Designing a minibinder against a DUF6471 domain

How does a small helical protein grip a surface made largely of lysine, arginine and serine? Such side chains are comfortable in water, and a binder must repay them for any water it displaces. That is the problem posed by this site on a DUF6471 domain-containing protein from Geobacteraceae. All structures and changes in binding described here are computed, not measured.

The target sequence is: MATDRSNKLTPEAEFNAKAKGILKAELALRGIGHQELADRLSSSGLETTKASVDCKLSRGSFGAGFFLQCLRVIGCEKIEINSIGKLEGV

The starting binder, of 93 residues, is: SLHESAKELTRELEDMLRAKGLSGEDVALAEKFVDYAVNEVDFDKGFTSDDLSEAITKFVLDNVPDDAPDYIIDIIANSGVVVGKKIWRAFLQ

This is the structural model for those sequences.
């Protein structure tokens, strides 16, 4: 069971999943739902909707710009890069 | 009828996607979305806006490549909500 998943993810897909995990964790820590996130992004000048946020957070392959804008509007000032899976050769 | 409304709504969604700058295979998603919504989404009386968002998310996960840029997702999701609400309204009539 634990070893029976699809073939290995590409490195890009693996780090997309980690970025998704970070963003979801920061939202959960602050009690911020997807509608509130969409509202804050829109108020900051990035017009968006809950549907767009839902899609992006479910996919996990959102761009770095969106990631940073989310962190900014929820008040996250730093993240720990070394703890998100330092890989050999990185 | 719902079938005739589906053709009109497909054209409307195609026009919305083109107006936002999409073309080719991205615009072709309009027909797939309308077909999905009409045939596979259950718009019973308990259906909510959150249910619509979930249906659109499932459509995007199933039909839009993982490497599609963010703005494509934004356009498809936002246009899908607009047209999805119209399909929902037509179903309830």
């Amino acid at each position: 069971m634990a070893t029976d998943r699809s073939n290995k993810l590409t490195p890009e897909a693996e780090f997309n999943a980690k970025a998704k995990g970070i963003l979801k964790a920061e939202l959960a820590l602050r009690g911020i739902g997807h509608q509130e996130l969409a509202d804050r992004l829109s108020s900051s000048g990035l017009e968006t909707t809950k549907a767009s946020v839902d899609c992006k957070l479910s996919r996990g392959s959102f761009g770095a710009g969106f990631f940073l804008q989310c962190l900014r509007v929820i008040g996250c000032e730093k993240i720990e890069i070394n703890s998100i899976g330092k890989l050999e050769g990185v | 009828s719902l079938h005739e409304s589906a053709k009109e709504l497909t054209r409307e969604l195609e026009d919305m996607l083109r107006a936002k700058g999409l073309s080719g295979e991205d615009v072709a998603l309009a027909e797939k979305f309308v077909d999905y919504a009409v045939n596979e989404v259950d718009f019973d009386k308990g259906f909510t806006s959150d249910d619509l968002s979930e249906a659109i998310t499932k459509f995007v996960l199933d039909n839009v490549p993982d490497d599609a840029p963010d703005y494509i997702i934004d356009i498809i999701a936002n246009s899908g909500v607009v047209v999805g609400k119209k399909i929902w309204r037509a179903f309830l009539q």

Each mutant is made from the best design so far, called the template, and compared with it. Residues belong to the binder unless marked as the target's.

Problem: What does V60Y/A68S do, in helix 3 and the following loop?

Solution: The mutant ranks far lower. In the template, Val60 rests against target Cys55 and Ala68 makes a backbone hydrogen bond with target Arg59, but the mutant cannot be placed reliably. Tyrosine may be too bulky here, although the pair does not separate the causes.

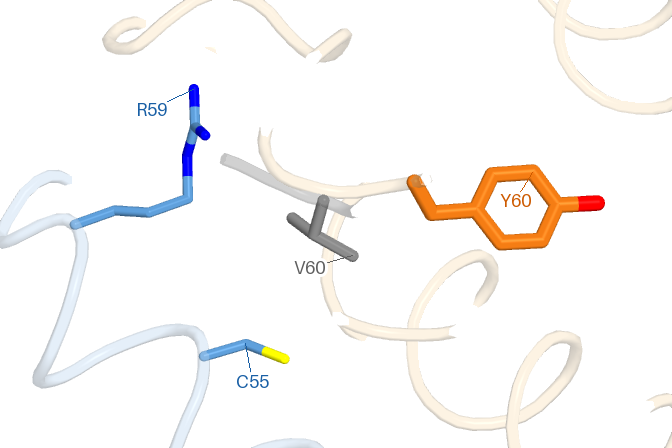
V60Y is shown near target Cys55 and Arg59, with the old side chain gray, the new one orange and target residues blue. The close-ups each come from a single predicted structure, whose polar contacts are dashed; the discussion ignores those that don't recur across predictions.

Problem: How does N78Y, in helix 4, fare?

Solution: Computed binding goes down sharply. Asn78 hydrogen-bonds to target Thr49 and Ser52, and with tyrosine no dependable arrangement emerges. The ring probably carries its hydroxyl too far out to replace the compact amide.

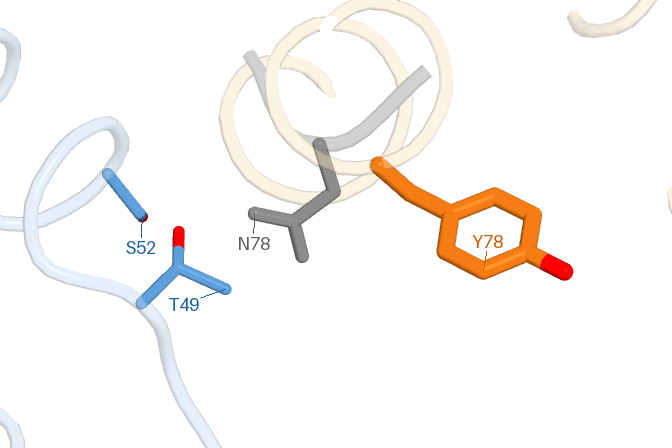
N78Y appears beside target Thr49 and Ser52.

Problem: What follows from I56D/I73V, in helices 3 and 4?

Solution: The pair is predicted to destabilize the complex severely, leaving its geometry uncertain. Ile56 only grazes target Cys55, while Ile73 lies against target Arg59. Both mutations remove hydrocarbon, and a charge at 56 may also disturb the binder's own packing.

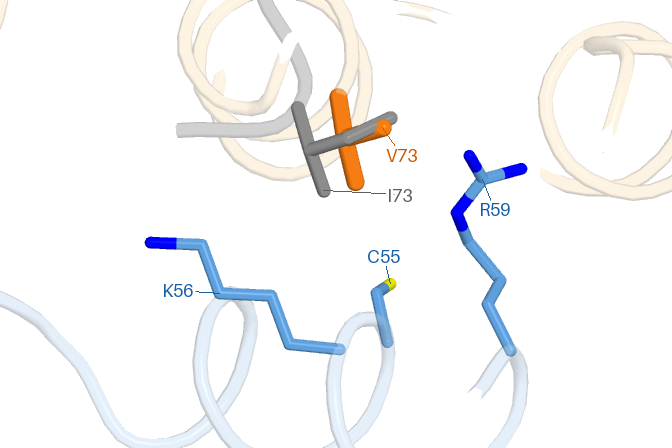
I73V is drawn with target Cys55, Lys56 and Arg59.

Problem: What does S49D, in helix 3, do?

Solution: It comes out ahead in the prediction and becomes the template. Neither serine nor aspartate keeps a contact with the target, so direct interactions do not explain the gain. Longer-range attraction to a basic site is one possibility.

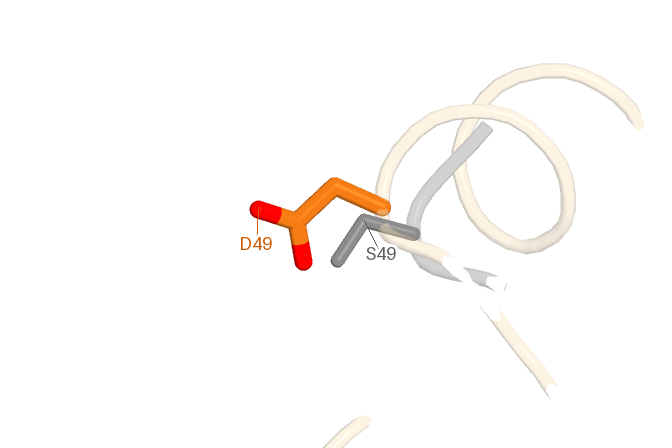
S49D is shown with no target residue near enough to draw.

Problem: How does the complex respond to A77W/V81K, in helix 4?

Solution: The modelled interaction gets much weaker. Ala77 sits against target Ala51, which Val81 only just reaches, and the mutant has no credible fit to the target. Tryptophan probably overfills the space that a methyl group occupies, though the new charge at 81 may also contribute.

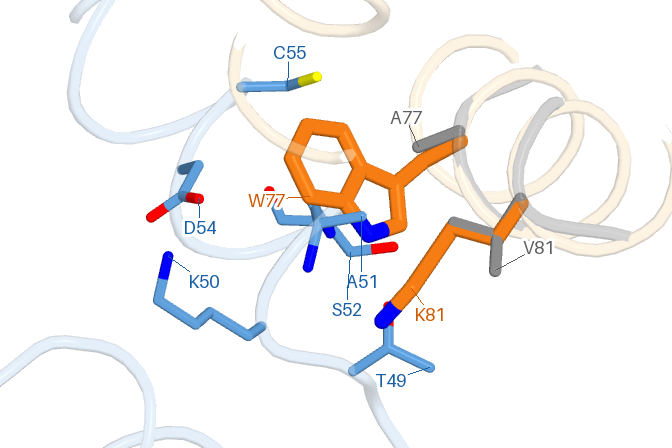
A77W/V81K is laid onto the template's pose, with target Thr49, Lys50, Ala51, Ser52, Asp54 and Cys55.

Problem: What about D42K, in a loop?

Solution: Computed binding is essentially unchanged, and the template stays. Neither side chain engages the target, which may be why the charge reversal is tolerated.

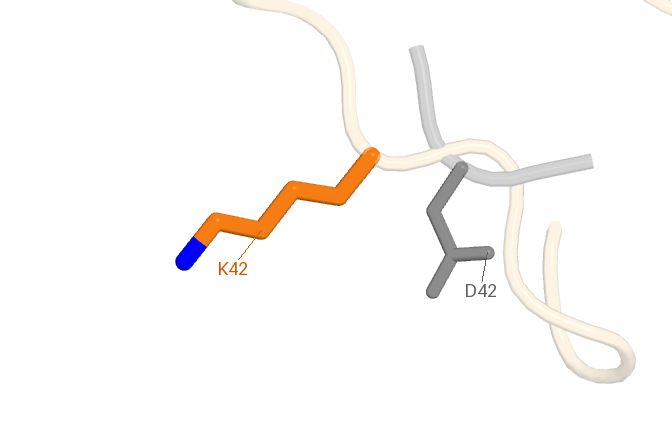
D42K is shown without any target residue in close range.

Problem: Where does I56M/D74E, in helices 3 and 4, rank?

Solution: It ranks much lower, with no trustworthy placement on the target. Asp74 hydrogen-bonds to target Ser52 and forms a salt bridge with target Lys56. Glutamate keeps the charge, but its extra carbon may spoil that geometry. Methionine at 56, where isoleucine brushes target Cys55, could also be responsible.

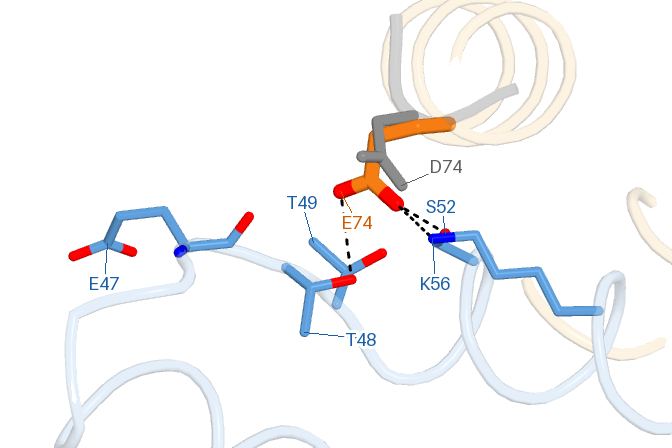
D74E is seen among target Glu47, Thr48, Thr49, Ser52 and Lys56.

Problem: What happens with I73E alone?

Solution: The modelled interaction gets far weaker. One might expect glutamate to pair with target Arg59, yet no well-defined complex results. Arginine also offers a hydrocarbon stem and a flat face, and the packing of Ile73 against it seems to matter more than an opposite charge.

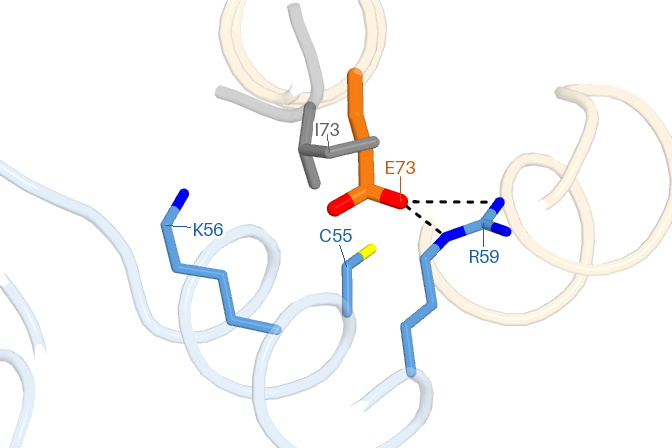
I73E is shown with target Cys55, Lys56 and Arg59.

Problem: How does L61F/I73N, in helices 3 and 4, compare?

Solution: It falls far behind in the prediction, and its docking is unresolved. Leu61 leans on target Ser58 and Arg59, sharing the arginine with Ile73. A rigid ring and a polar amide may both fit poorly in place of these aliphatic groups, though their effects cannot be told apart.

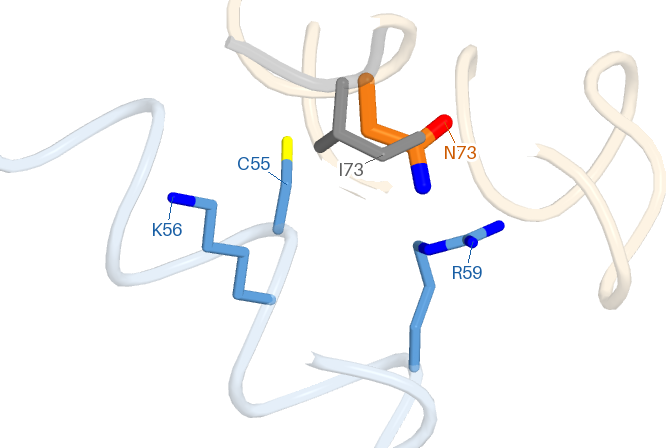
I73N is overlaid on the template's pose, near target Cys55, Lys56 and Arg59.

Problem: What do the aromatic residues of L61W/D70F bring?

Solution: They bring a steep drop in computed binding, and the binder's position becomes uncertain. Asp70, in helix 4, sits against target Lys56 and Phe62 and hydrogen-bonds to the backbone of target Gly63. A phenylalanine side chain cannot make that bond, and tryptophan may crowd the space Leu61 fills. Either could account for the loss.

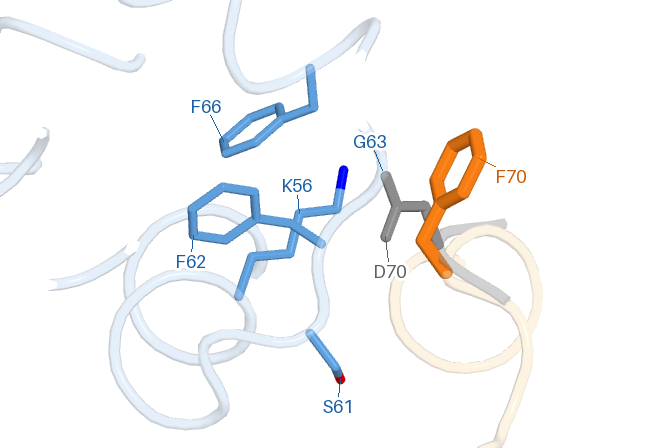
D70F is laid onto the template's pose, with target Lys56, Ser61, Phe62, Gly63 and Phe66.

Problem: What is the effect of the loop mutation A68E?

Solution: The mutant ranks about level and is not kept. Glutamate retains alanine's backbone hydrogen bond with target Arg59 and adds no salt bridge. A bond through the main chain can be indifferent to the side chain.

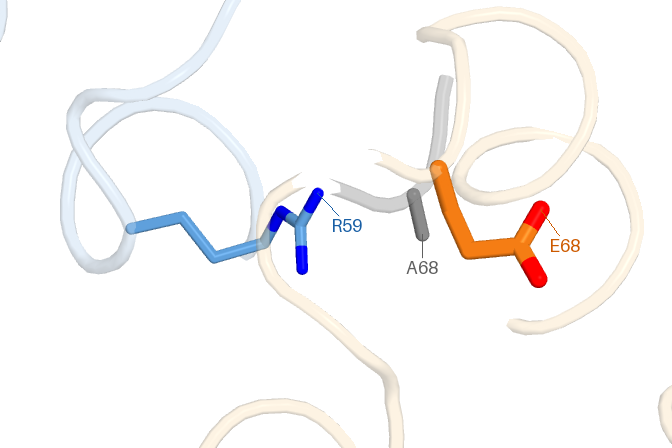
A68E appears next to target Arg59.

Problem: How does K7P/S53D, in helices 1 and 3, turn out?

Solution: The modelled interaction gets stronger, and both mutations enter the template. Ser53 hydrogen-bonds to target Asp54, whereas Asp53 forms a salt bridge with target Lys50 and nestles against target Ala51. These contacts plausibly outweigh the repulsion from target Asp54, which remains close. Position 7 has no lasting target contact before or after, but a contribution from proline cannot be excluded.

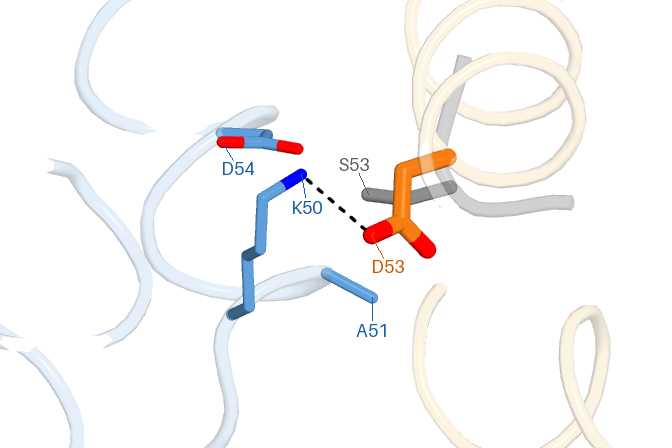
S53D is drawn with target Lys50, Ala51 and Asp54.

Problem: What if D42K returns as part of D42K/V60S?

Solution: This combination is predicted to stabilize the complex, and it becomes the template. Position 60 trades packing against target Cys55 for a backbone hydrogen bond with target Arg59. In the loop, Val64 now settles against that arginine, while Asp66 and Ala68 lose their backbone bonds to it. Lys42 still does not engage the target and made little difference earlier, so V60S is the likelier cause, although it is not tested alone.

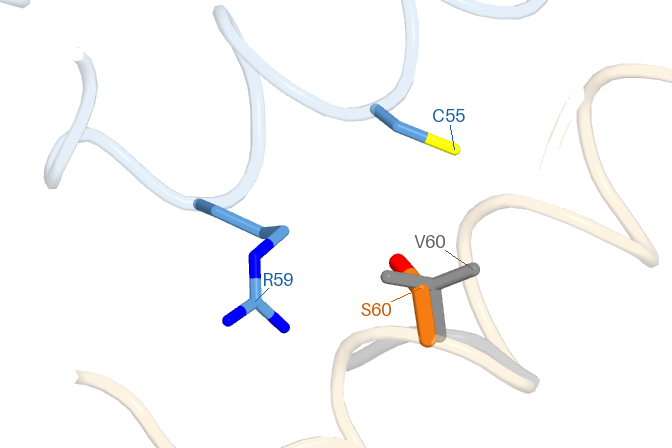
V60S is shown alongside target Cys55 and Arg59.

Problem: What comes of I56T/A77M, in helices 3 and 4?

Solution: Computed binding falls a long way, and the binder finds no convincing position. Ala77 meets target Ala51, a close approach that probably leaves little room for methionine. Threonine also adds polarity where Ile56 skims target Cys55, so the blame may be shared.

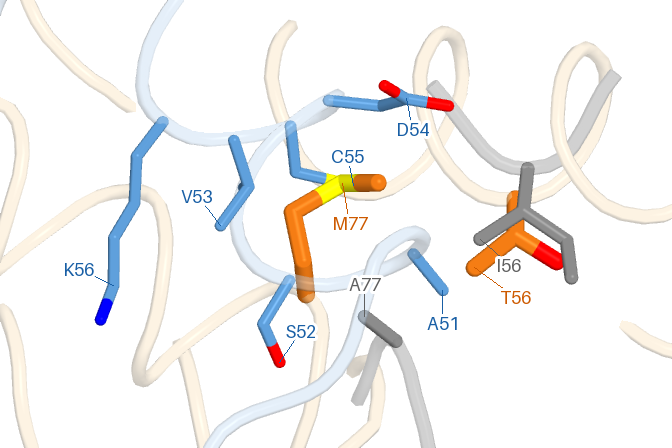
I56T/A77M is overlaid on the template's pose, with target Ala51, Ser52, Val53, Asp54, Cys55 and Lys56.

Problem: What does I73V do by itself?

Solution: The mutant ranks lower. Valine still lies against target Arg59, and Ser60 picks up a contact with target Cys55, yet this does not compensate. Being one carbon smaller than isoleucine, valine presumably covers the arginine less completely.

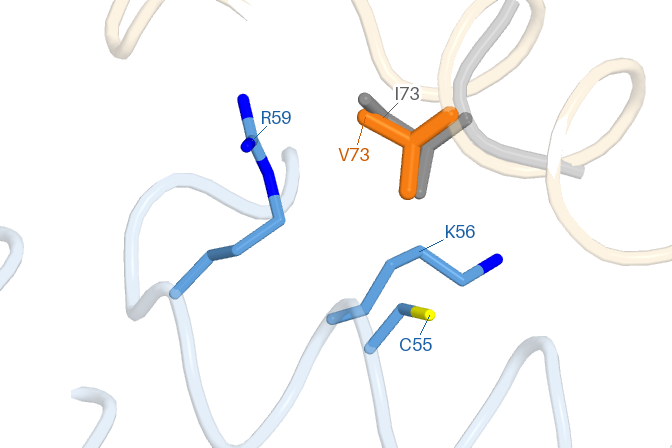
I73V appears with target Cys55, Lys56 and Arg59.

Problem: How does A68E/A77G, in the loop and helix 4, compare?

Solution: It comes out far behind in the prediction. Position 68 merely brushes target Arg59 either way, but Gly77 gives up the packing against target Ala51 and only grazes target Thr49 and Ser52. Helix 3 changes partners too: Ile56 meets target Ala51, and Thr57 hydrogen-bonds to that residue's backbone and leans on target Asp54. Asp53 escapes the like charge of target Asp54, but both it and Asp50 lose their salt bridges with target Lys50. Since A68E alone is neutral on an earlier template, the likely cause is the missing methyl at 77, which may help seat the binder.

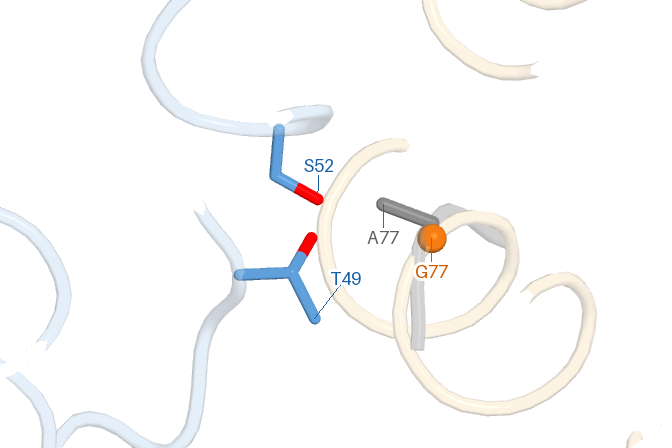
A77G is shown near target Thr49 and Ser52, with the template laid onto the mutant's pose.

The best design overall is K7P/D42K/S49D/S53D/V60S. It ranks far higher than the starting binder, and its interface is predicted with confidence.

Its sequence is: SLHESAPELTRELEDMLRAKGLSGEDVALAEKFVDYAVNEVKFDKGFTDDDLDEAITKFSLDNVPDDAPDYIIDIIANSGVVVGKKIWRAFLQ

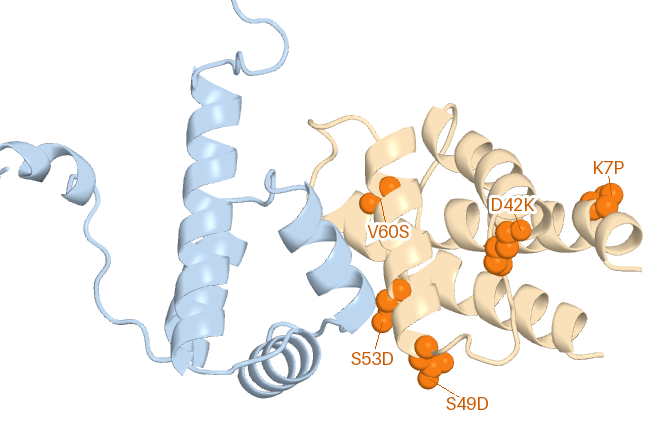
The whole final complex is shown with the target pale blue, the binder pale orange and the side chains that differ from the start as orange spheres.

What, then, does this target want? The predictions favor an interface carried by helices 3 and 4 and the loop between them, with short acidic side chains facing the target's lysines. Asp50 and Asp53 pair with target Lys50, Asp74 bonds to target Lys56 and Ser52, and Asp70 reaches the backbone of target Gly63. A further aspartate at 49 helps without a steady contact, and the compact amide of Asn78 suits target Thr49 and Ser52.

Target Arg59 appears to prefer a different treatment: aliphatic packing from Leu61, Val64 and Ile73, together with backbone hydrogen bonds at Ser60, Val64 and Pro65. Small residues are favored at 60 and 77, with alanine against target Ala51, while Thr57 covers target Cys55.

The predictions argue directly against shortening Ile73 or making it acidic, and against tyrosine at 78. With less certainty, because these mutations come in pairs, they also disfavor aromatic rings at 60, 61 or 70, a longer acid at 74, the replacements tried for Ile56, and either bulk or glycine at 77.